Researcher: The target is flagellar protein FlgN from Actinomycetota: MPQSILQRRLVDVSERLKRLRAELAVTDEQLAFLEDEADDARLRALVAETPLGDVEARDARRHADALTRHRDALTRSVADLVREQDALLDRMSADLSAH

The starting nanobody is: QVQLVESGGALVQPGGSLRLSCAASGFTLRNYFVRWYRQAPGKEREWVAAILWTIGFTTYEDSVKGRFTISRDDARNTVYLQMNSLKPEDTAVYYCAAERSRIVRGGRGTEAKYHWGQGTQVTVSS

Modeller: Every structure and binding effect here is a computed prediction, not a measurement.

Researcher: Numbering each chain sequentially, is p.Thr54Leu + p.Ser101Val + p.Glu111Arg likely to make the nanobody stickier?

Modeller: Yes, it is predicted to be far stickier, and this design becomes the parent. In CDR2, Thr54 only grazes the target, whereas Leu54 packs against target Val26. In CDR3, Val101 trades serine's hydrogen bonds to target Gln30 for packing on target Phe33. Binder position 111 makes no lasting contact either way. Added nonpolar contact plausibly helps, but no single substitution can take the credit.

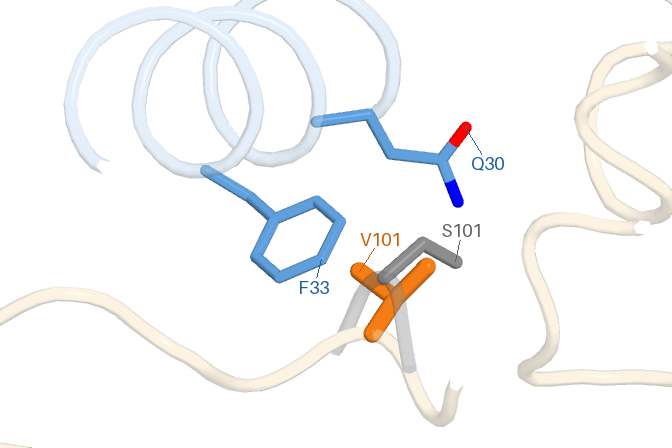
The p.Ser101Val site with target Gln30 and Phe33, showing the old side chain in gray, the new in orange and target residues in blue. The close-ups each come from a single predicted structure, whose polar contacts are dashed; only those that persist from model to model count as bonds in the text.

Researcher: What does p.Phe33Tyr + p.Leu52Thr + p.Ile55Tyr do to binding?

Modeller: It greatly weakens predicted binding. In the parent, binder Phe33 rests against target Leu34 and His63, Leu52 against target Gln30 and Leu67, and Ile55 against target Val26 and Thr27. The variant cannot be placed reliably. New hydroxyls and altered shapes may disturb this packing.

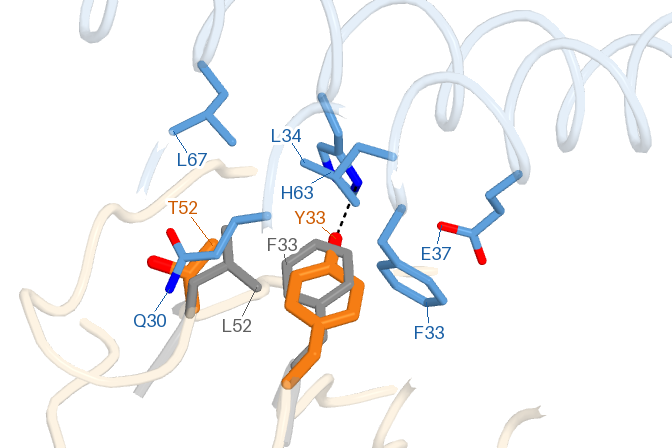
The p.Phe33Tyr + p.Leu52Thr sites with target Gln30, Leu34, His63 and Leu67.

Researcher: How does p.Phe57Val stack up against the parent?

Modeller: Far behind it in predicted binding. The CDR2 ring lies against target Ala66, Leu67 and His70, and with valine no dependable binding arrangement emerges. Valine is probably too short to cover that stretch of helix.

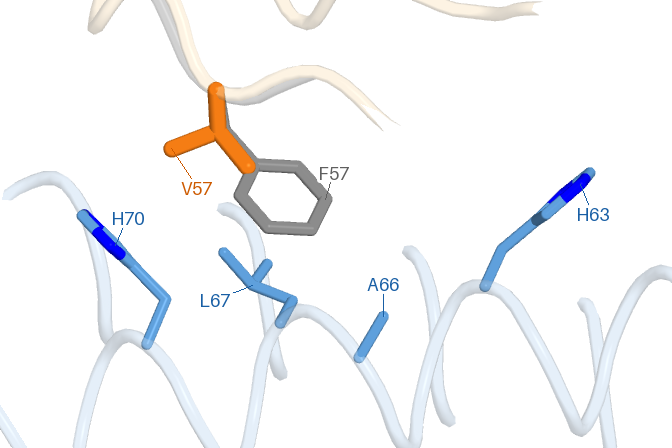
The p.Phe57Val variant overlaid on the parent's pose, with target Ala66, Leu67 and His70.

Researcher: Is p.Leu52Asp likely to make the binder stickier?

Modeller: No, it is predicted to be far less sticky, and its placement is uncertain. Aspartate puts a charge where the CDR2 leucine meets target Gln30 and Leu67, and burying a carboxylate there is probably costly.

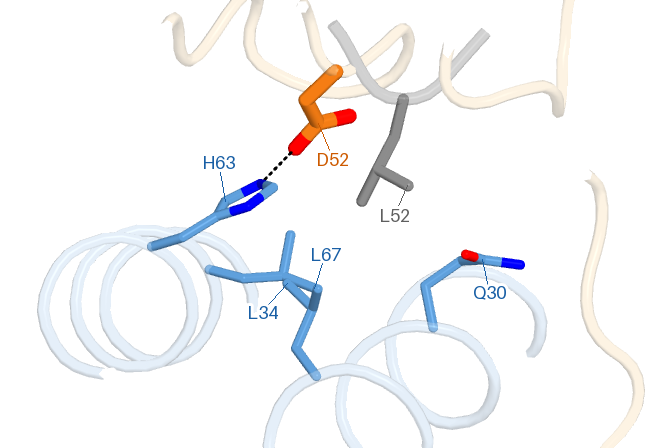
The p.Leu52Asp site with target Gln30 and Leu67.

Researcher: What does p.Glu99Tyr do to binding?

Modeller: It strengthens predicted binding, and this design is the new parent. Glu99 in CDR3 sits near target Glu37, another negative charge. Tyrosine instead packs against target Phe33, Leu34 and Glu37 and hydrogen-bonds to that phenylalanine's backbone. Target Glu37 also gains a salt bridge with binder Arg35 and packing from binder Tyr114. Both charge relief and the new contacts may contribute.

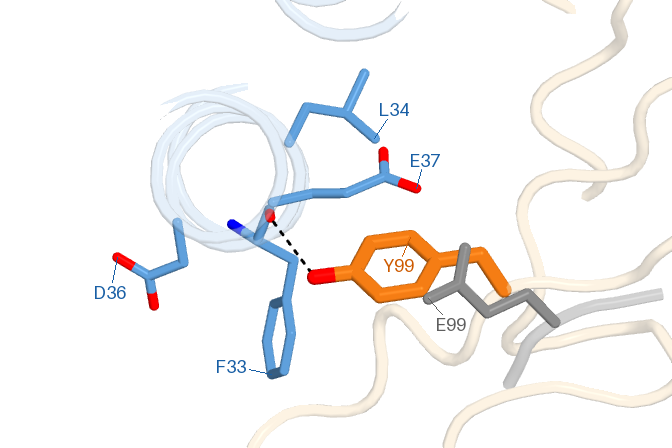
The p.Glu99Tyr site with target Phe33, Leu34 and Glu37.

Researcher: How does p.Leu52Val + p.Phe57Tyr + p.Tyr99Phe compare with the parent?

Modeller: Far behind in modelled binding, with no trustworthy complex. The design shortens the side chain facing target Gln30 and Leu67, adds a hydroxyl to the ring by target His70, and removes one near target Phe33. Even conservative substitutions can be costly together, though their shares are unresolved.

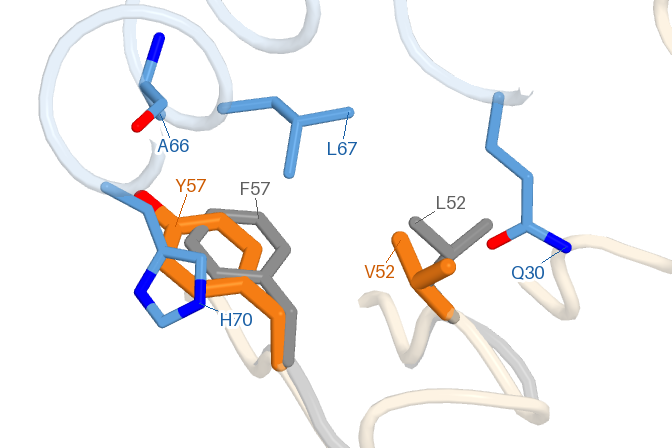
The p.Leu52Val + p.Phe57Tyr sites overlaid on the parent's pose, with target Gln30, Ala66, Leu67 and His70.

Researcher: Is p.Arg35Ala likely to make it stickier?

Modeller: No, far less sticky by prediction. Arg35 in CDR1 forms a salt bridge with target Glu37 and both packs against and hydrogen-bonds to target His63. Alanine holds neither. The binder shifts, its Tyr99 loses target Phe33 and Leu34, and its Arg111 approaches the similarly charged target Arg44. Arg35 thus appears to position its neighbours too.

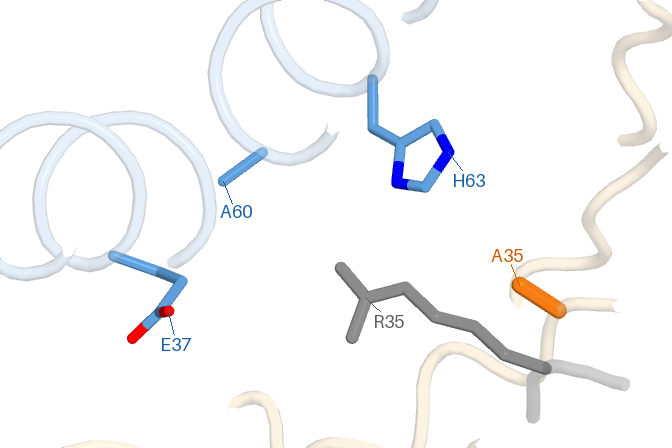
The p.Arg35Ala site with target Glu37, Ala60 and His63.

Researcher: What does p.Val101Phe + p.Lys113Asp + p.Tyr114Arg do?

Modeller: It sharply weakens predicted binding. Within CDR3, Phe101 meets target Phe33 and Leu34, where valine meets Gln30 and Phe33. Asp113 loses lysine's faint contact with target Asp40, and Arg114 loses tyrosine's hydrogen bond and packing with target Glu37, despite its complementary charge. Binder Tyr99 also lets go of target Phe33 and Leu34, suggesting a wider disturbance of the loop.

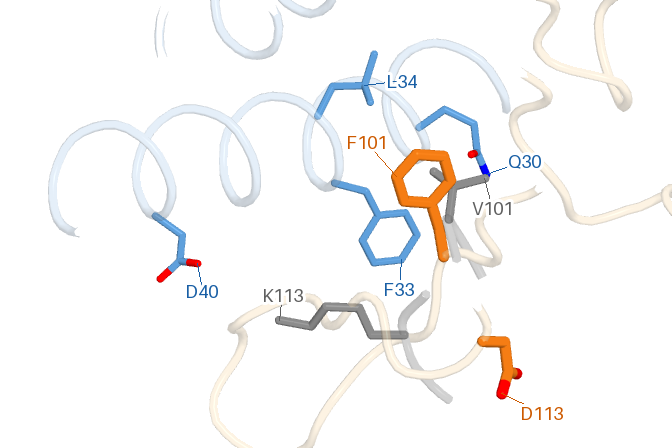
The p.Val101Phe + p.Lys113Asp sites with target Gln30, Phe33, Leu34 and Asp40.

Researcher: How does p.Phe57Leu stack up?

Modeller: Far behind the parent in predicted binding, with no reliable placement. Leucine is larger than valine yet also falls short, so the patch at target Ala66, Leu67 and His70 seems to need a broad, flat ring as well as hydrophobicity.

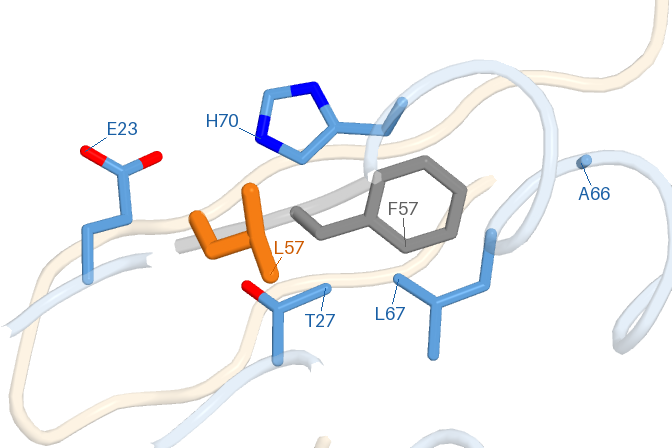
The p.Phe57Leu site with target Ala66, Leu67 and His70.

Researcher: Is p.Thr59Tyr likely to add stickiness?

Modeller: No, a large loss is predicted. Thr59 in CDR2 only brushes target His63 and Ala66, and the tyrosine variant has no clear binding orientation. The ring may lack room, but the contacts do not establish why.

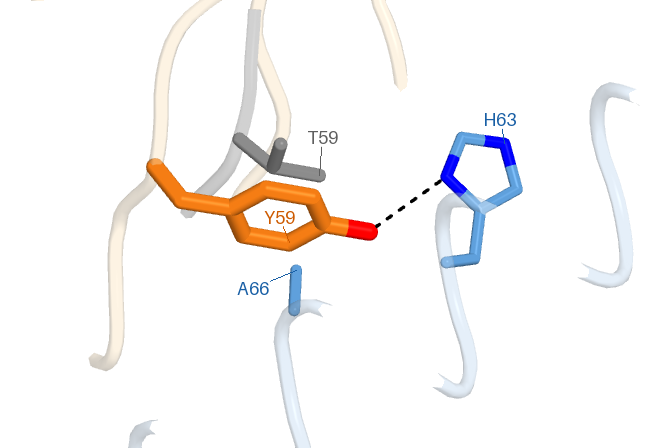
The p.Thr59Tyr site with target His63 and Ala66.

Researcher: What does p.Phe33Tyr + p.Tyr99Ala + p.Ile103Gly do to binding?

Modeller: It weakens predicted binding. Binder Tyr33 in CDR1 keeps target Leu34, adds target Phe33, and hydrogen-bonds to target His63 instead of packing there. Ala99 merely grazes target Phe33, giving up tyrosine's extensive contacts, while Gly103 swaps a faint touch on that residue for one on target Glu29. The binder shifts: its Asn31 and Ile55 gain target Gln30 and its Leu52 gains target Leu34, but its Arg35 loses target His63 and its Trp47 loses target Arg62. The gains apparently do not cover the losses.

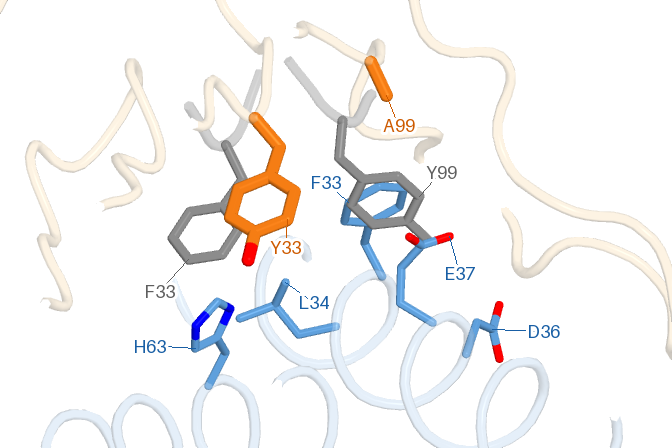
The p.Phe33Tyr + p.Tyr99Ala sites with target Phe33, Leu34, Glu37 and His63.

Researcher: Where does p.Val101Gln stand against the parent?

Modeller: Far behind in computed binding, without a dependable complex. Valine nestles against target Gln30 and Phe33. Glutamine is longer, more flexible and polar, and probably suits that spot less than a compact nonpolar group does.

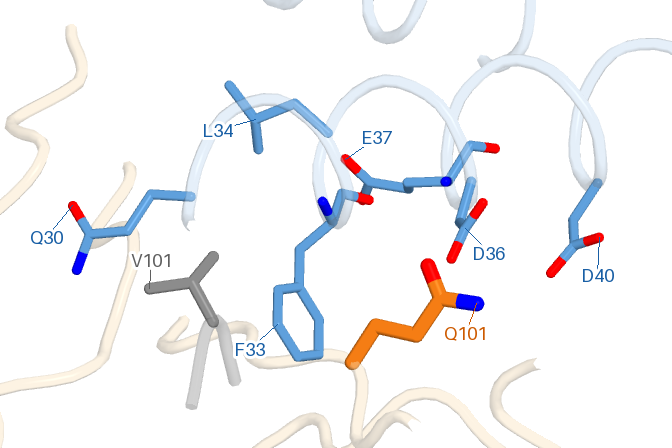
The p.Val101Gln variant overlaid on the parent's pose, with target Gln30 and Phe33.

Researcher: Is p.Leu52Ile likely to make the binder stickier?

Modeller: No, it is predicted to be much less sticky, and its contacts cannot be assigned reliably. Isoleucine keeps leucine's size and greasiness but branches closer to the backbone. The fit against target Gln30 and Leu67 therefore seems to depend on shape too.

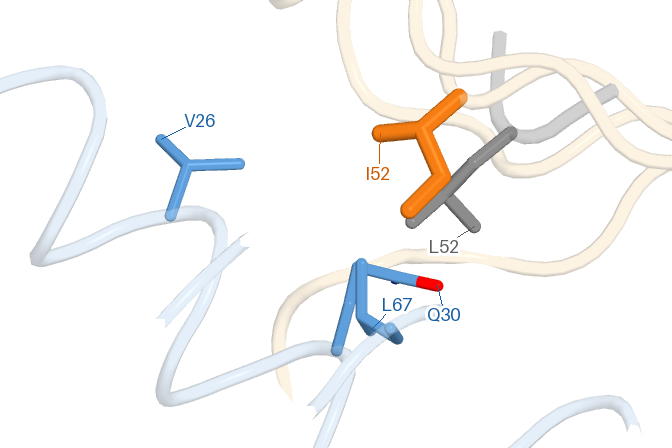
The p.Leu52Ile site with target Val26, Gln30 and Leu67.

Researcher: What does p.Phe33Val + p.Leu54Ile + p.Tyr114Gln do?

Modeller: It greatly weakens modelled binding and leaves the orientation uncertain. The design removes one ring from target Leu34 and His63 and another from target Glu37, and reshapes the side chain on target Val26. Lost aromatic packing is a plausible cause, but no substitution is isolated.

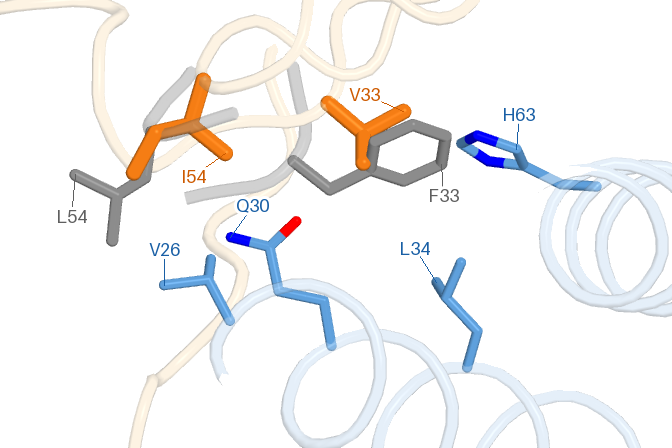
The p.Phe33Val + p.Leu54Ile sites with target Val26, Leu34 and His63.

Researcher: How does p.Arg100Val stack up?

Modeller: Roughly level in predicted binding, so the parent keeps arginine. Either side chain only skims target Phe33, which may explain why this CDR3 position tolerates such different chemistry.

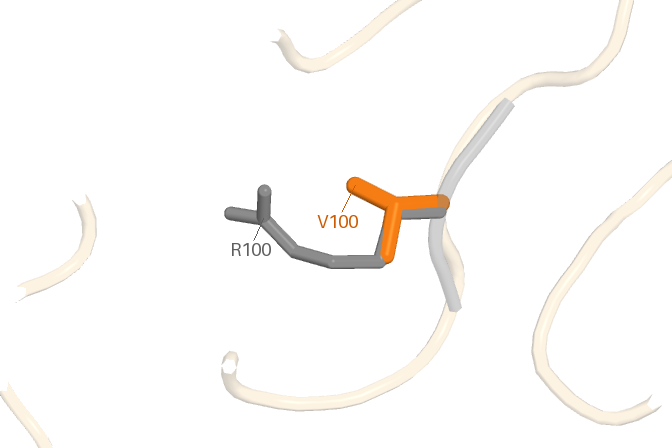
The p.Arg100Val site in close-up.

Researcher: Is p.Leu54Thr + p.Phe57Val + p.Tyr99Arg likely to be stickier?

Modeller: No, it is predicted to be far less sticky, with no credible placement. It replaces the leucine on target Val26, the ring on target Ala66, Leu67 and His70, and the ring on target Phe33, Leu34 and Glu37. Since p.Phe57Val alone is very damaging in an earlier parent, it may suffice here.

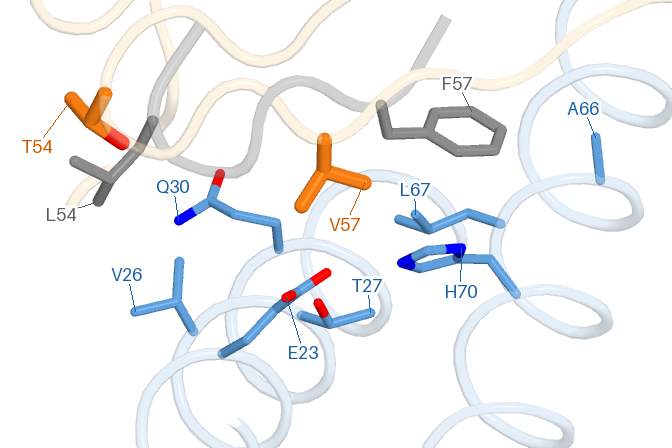
The p.Leu54Thr + p.Phe57Val sites with target Val26, Ala66, Leu67 and His70.

Researcher: What does p.Phe33Leu + p.Arg35Lys + p.Tyr99Val do to binding?

Modeller: It strongly weakens predicted binding. Binder Leu33 keeps target His63 but loses Leu34. Lys35 also packs on target His63, without arginine's hydrogen bond or salt bridge, and Val99 makes no stable contact. Binder Tyr114 releases target Glu37, and binder Arg111 nears target Arg44. In this combination, retaining a positive charge seems insufficient to preserve the network around target Glu37.

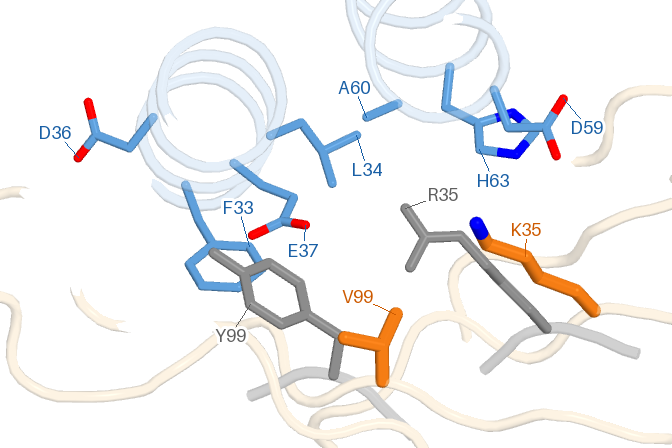
The p.Arg35Lys + p.Tyr99Val sites with target Phe33, Leu34, Glu37 and His63.

Researcher: Which design ranks highest overall?

Modeller: The one carrying p.Thr54Leu + p.Glu99Tyr + p.Ser101Val + p.Glu111Arg. Its interface is confidently modelled, and its predicted binding is far better than the start's. Its sequence is: QVQLVESGGALVQPGGSLRLSCAASGFTLRNYFVRWYRQAPGKEREWVAAILWLIGFTTYEDSVKGRFTISRDDARNTVYLQMNSLKPEDTAVYYCAAYRVRIVRGGRGTRAKYHWGQGTQVTVSS

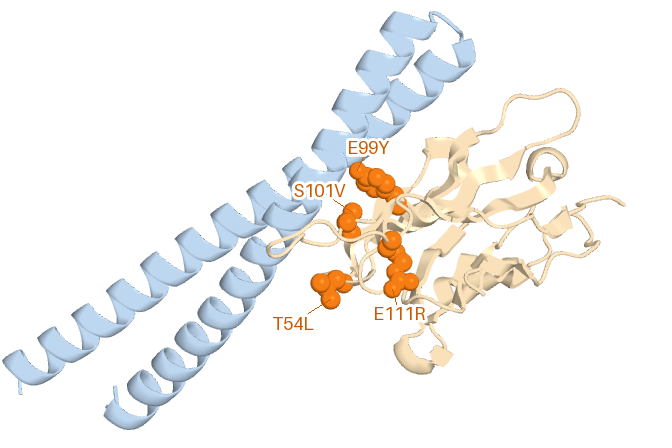
The whole final complex, with the target pale blue, the binder pale orange and side chains differing from the start as orange spheres.

Researcher: What does this target want from a binder?

Modeller: The predictions favor closely fitted nonpolar side chains against its helices: binder Leu52 on target Gln30 and Leu67, aromatic Phe57 on target Ala66, Leu67 and His70, and compact Val101 on target Gln30 and Phe33. Around target Glu37, they favor the binder's charged, hydrogen-bonding Arg35 and aromatic Tyr99.

Binder Phe33, Leu54, Ile55 and Tyr114 add packing, though their support comes only from combined substitutions. In the framework, Trp47 rests on target Arg62 and His63, and Arg45 pairs with target Glu56.

On the binder, the predictions argue against acids at 52 or 99, smaller aliphatic residues at 57, alanine at 35, tyrosine at 59 and glutamine at 101. At 52, even moving the side chain's branch is disfavored.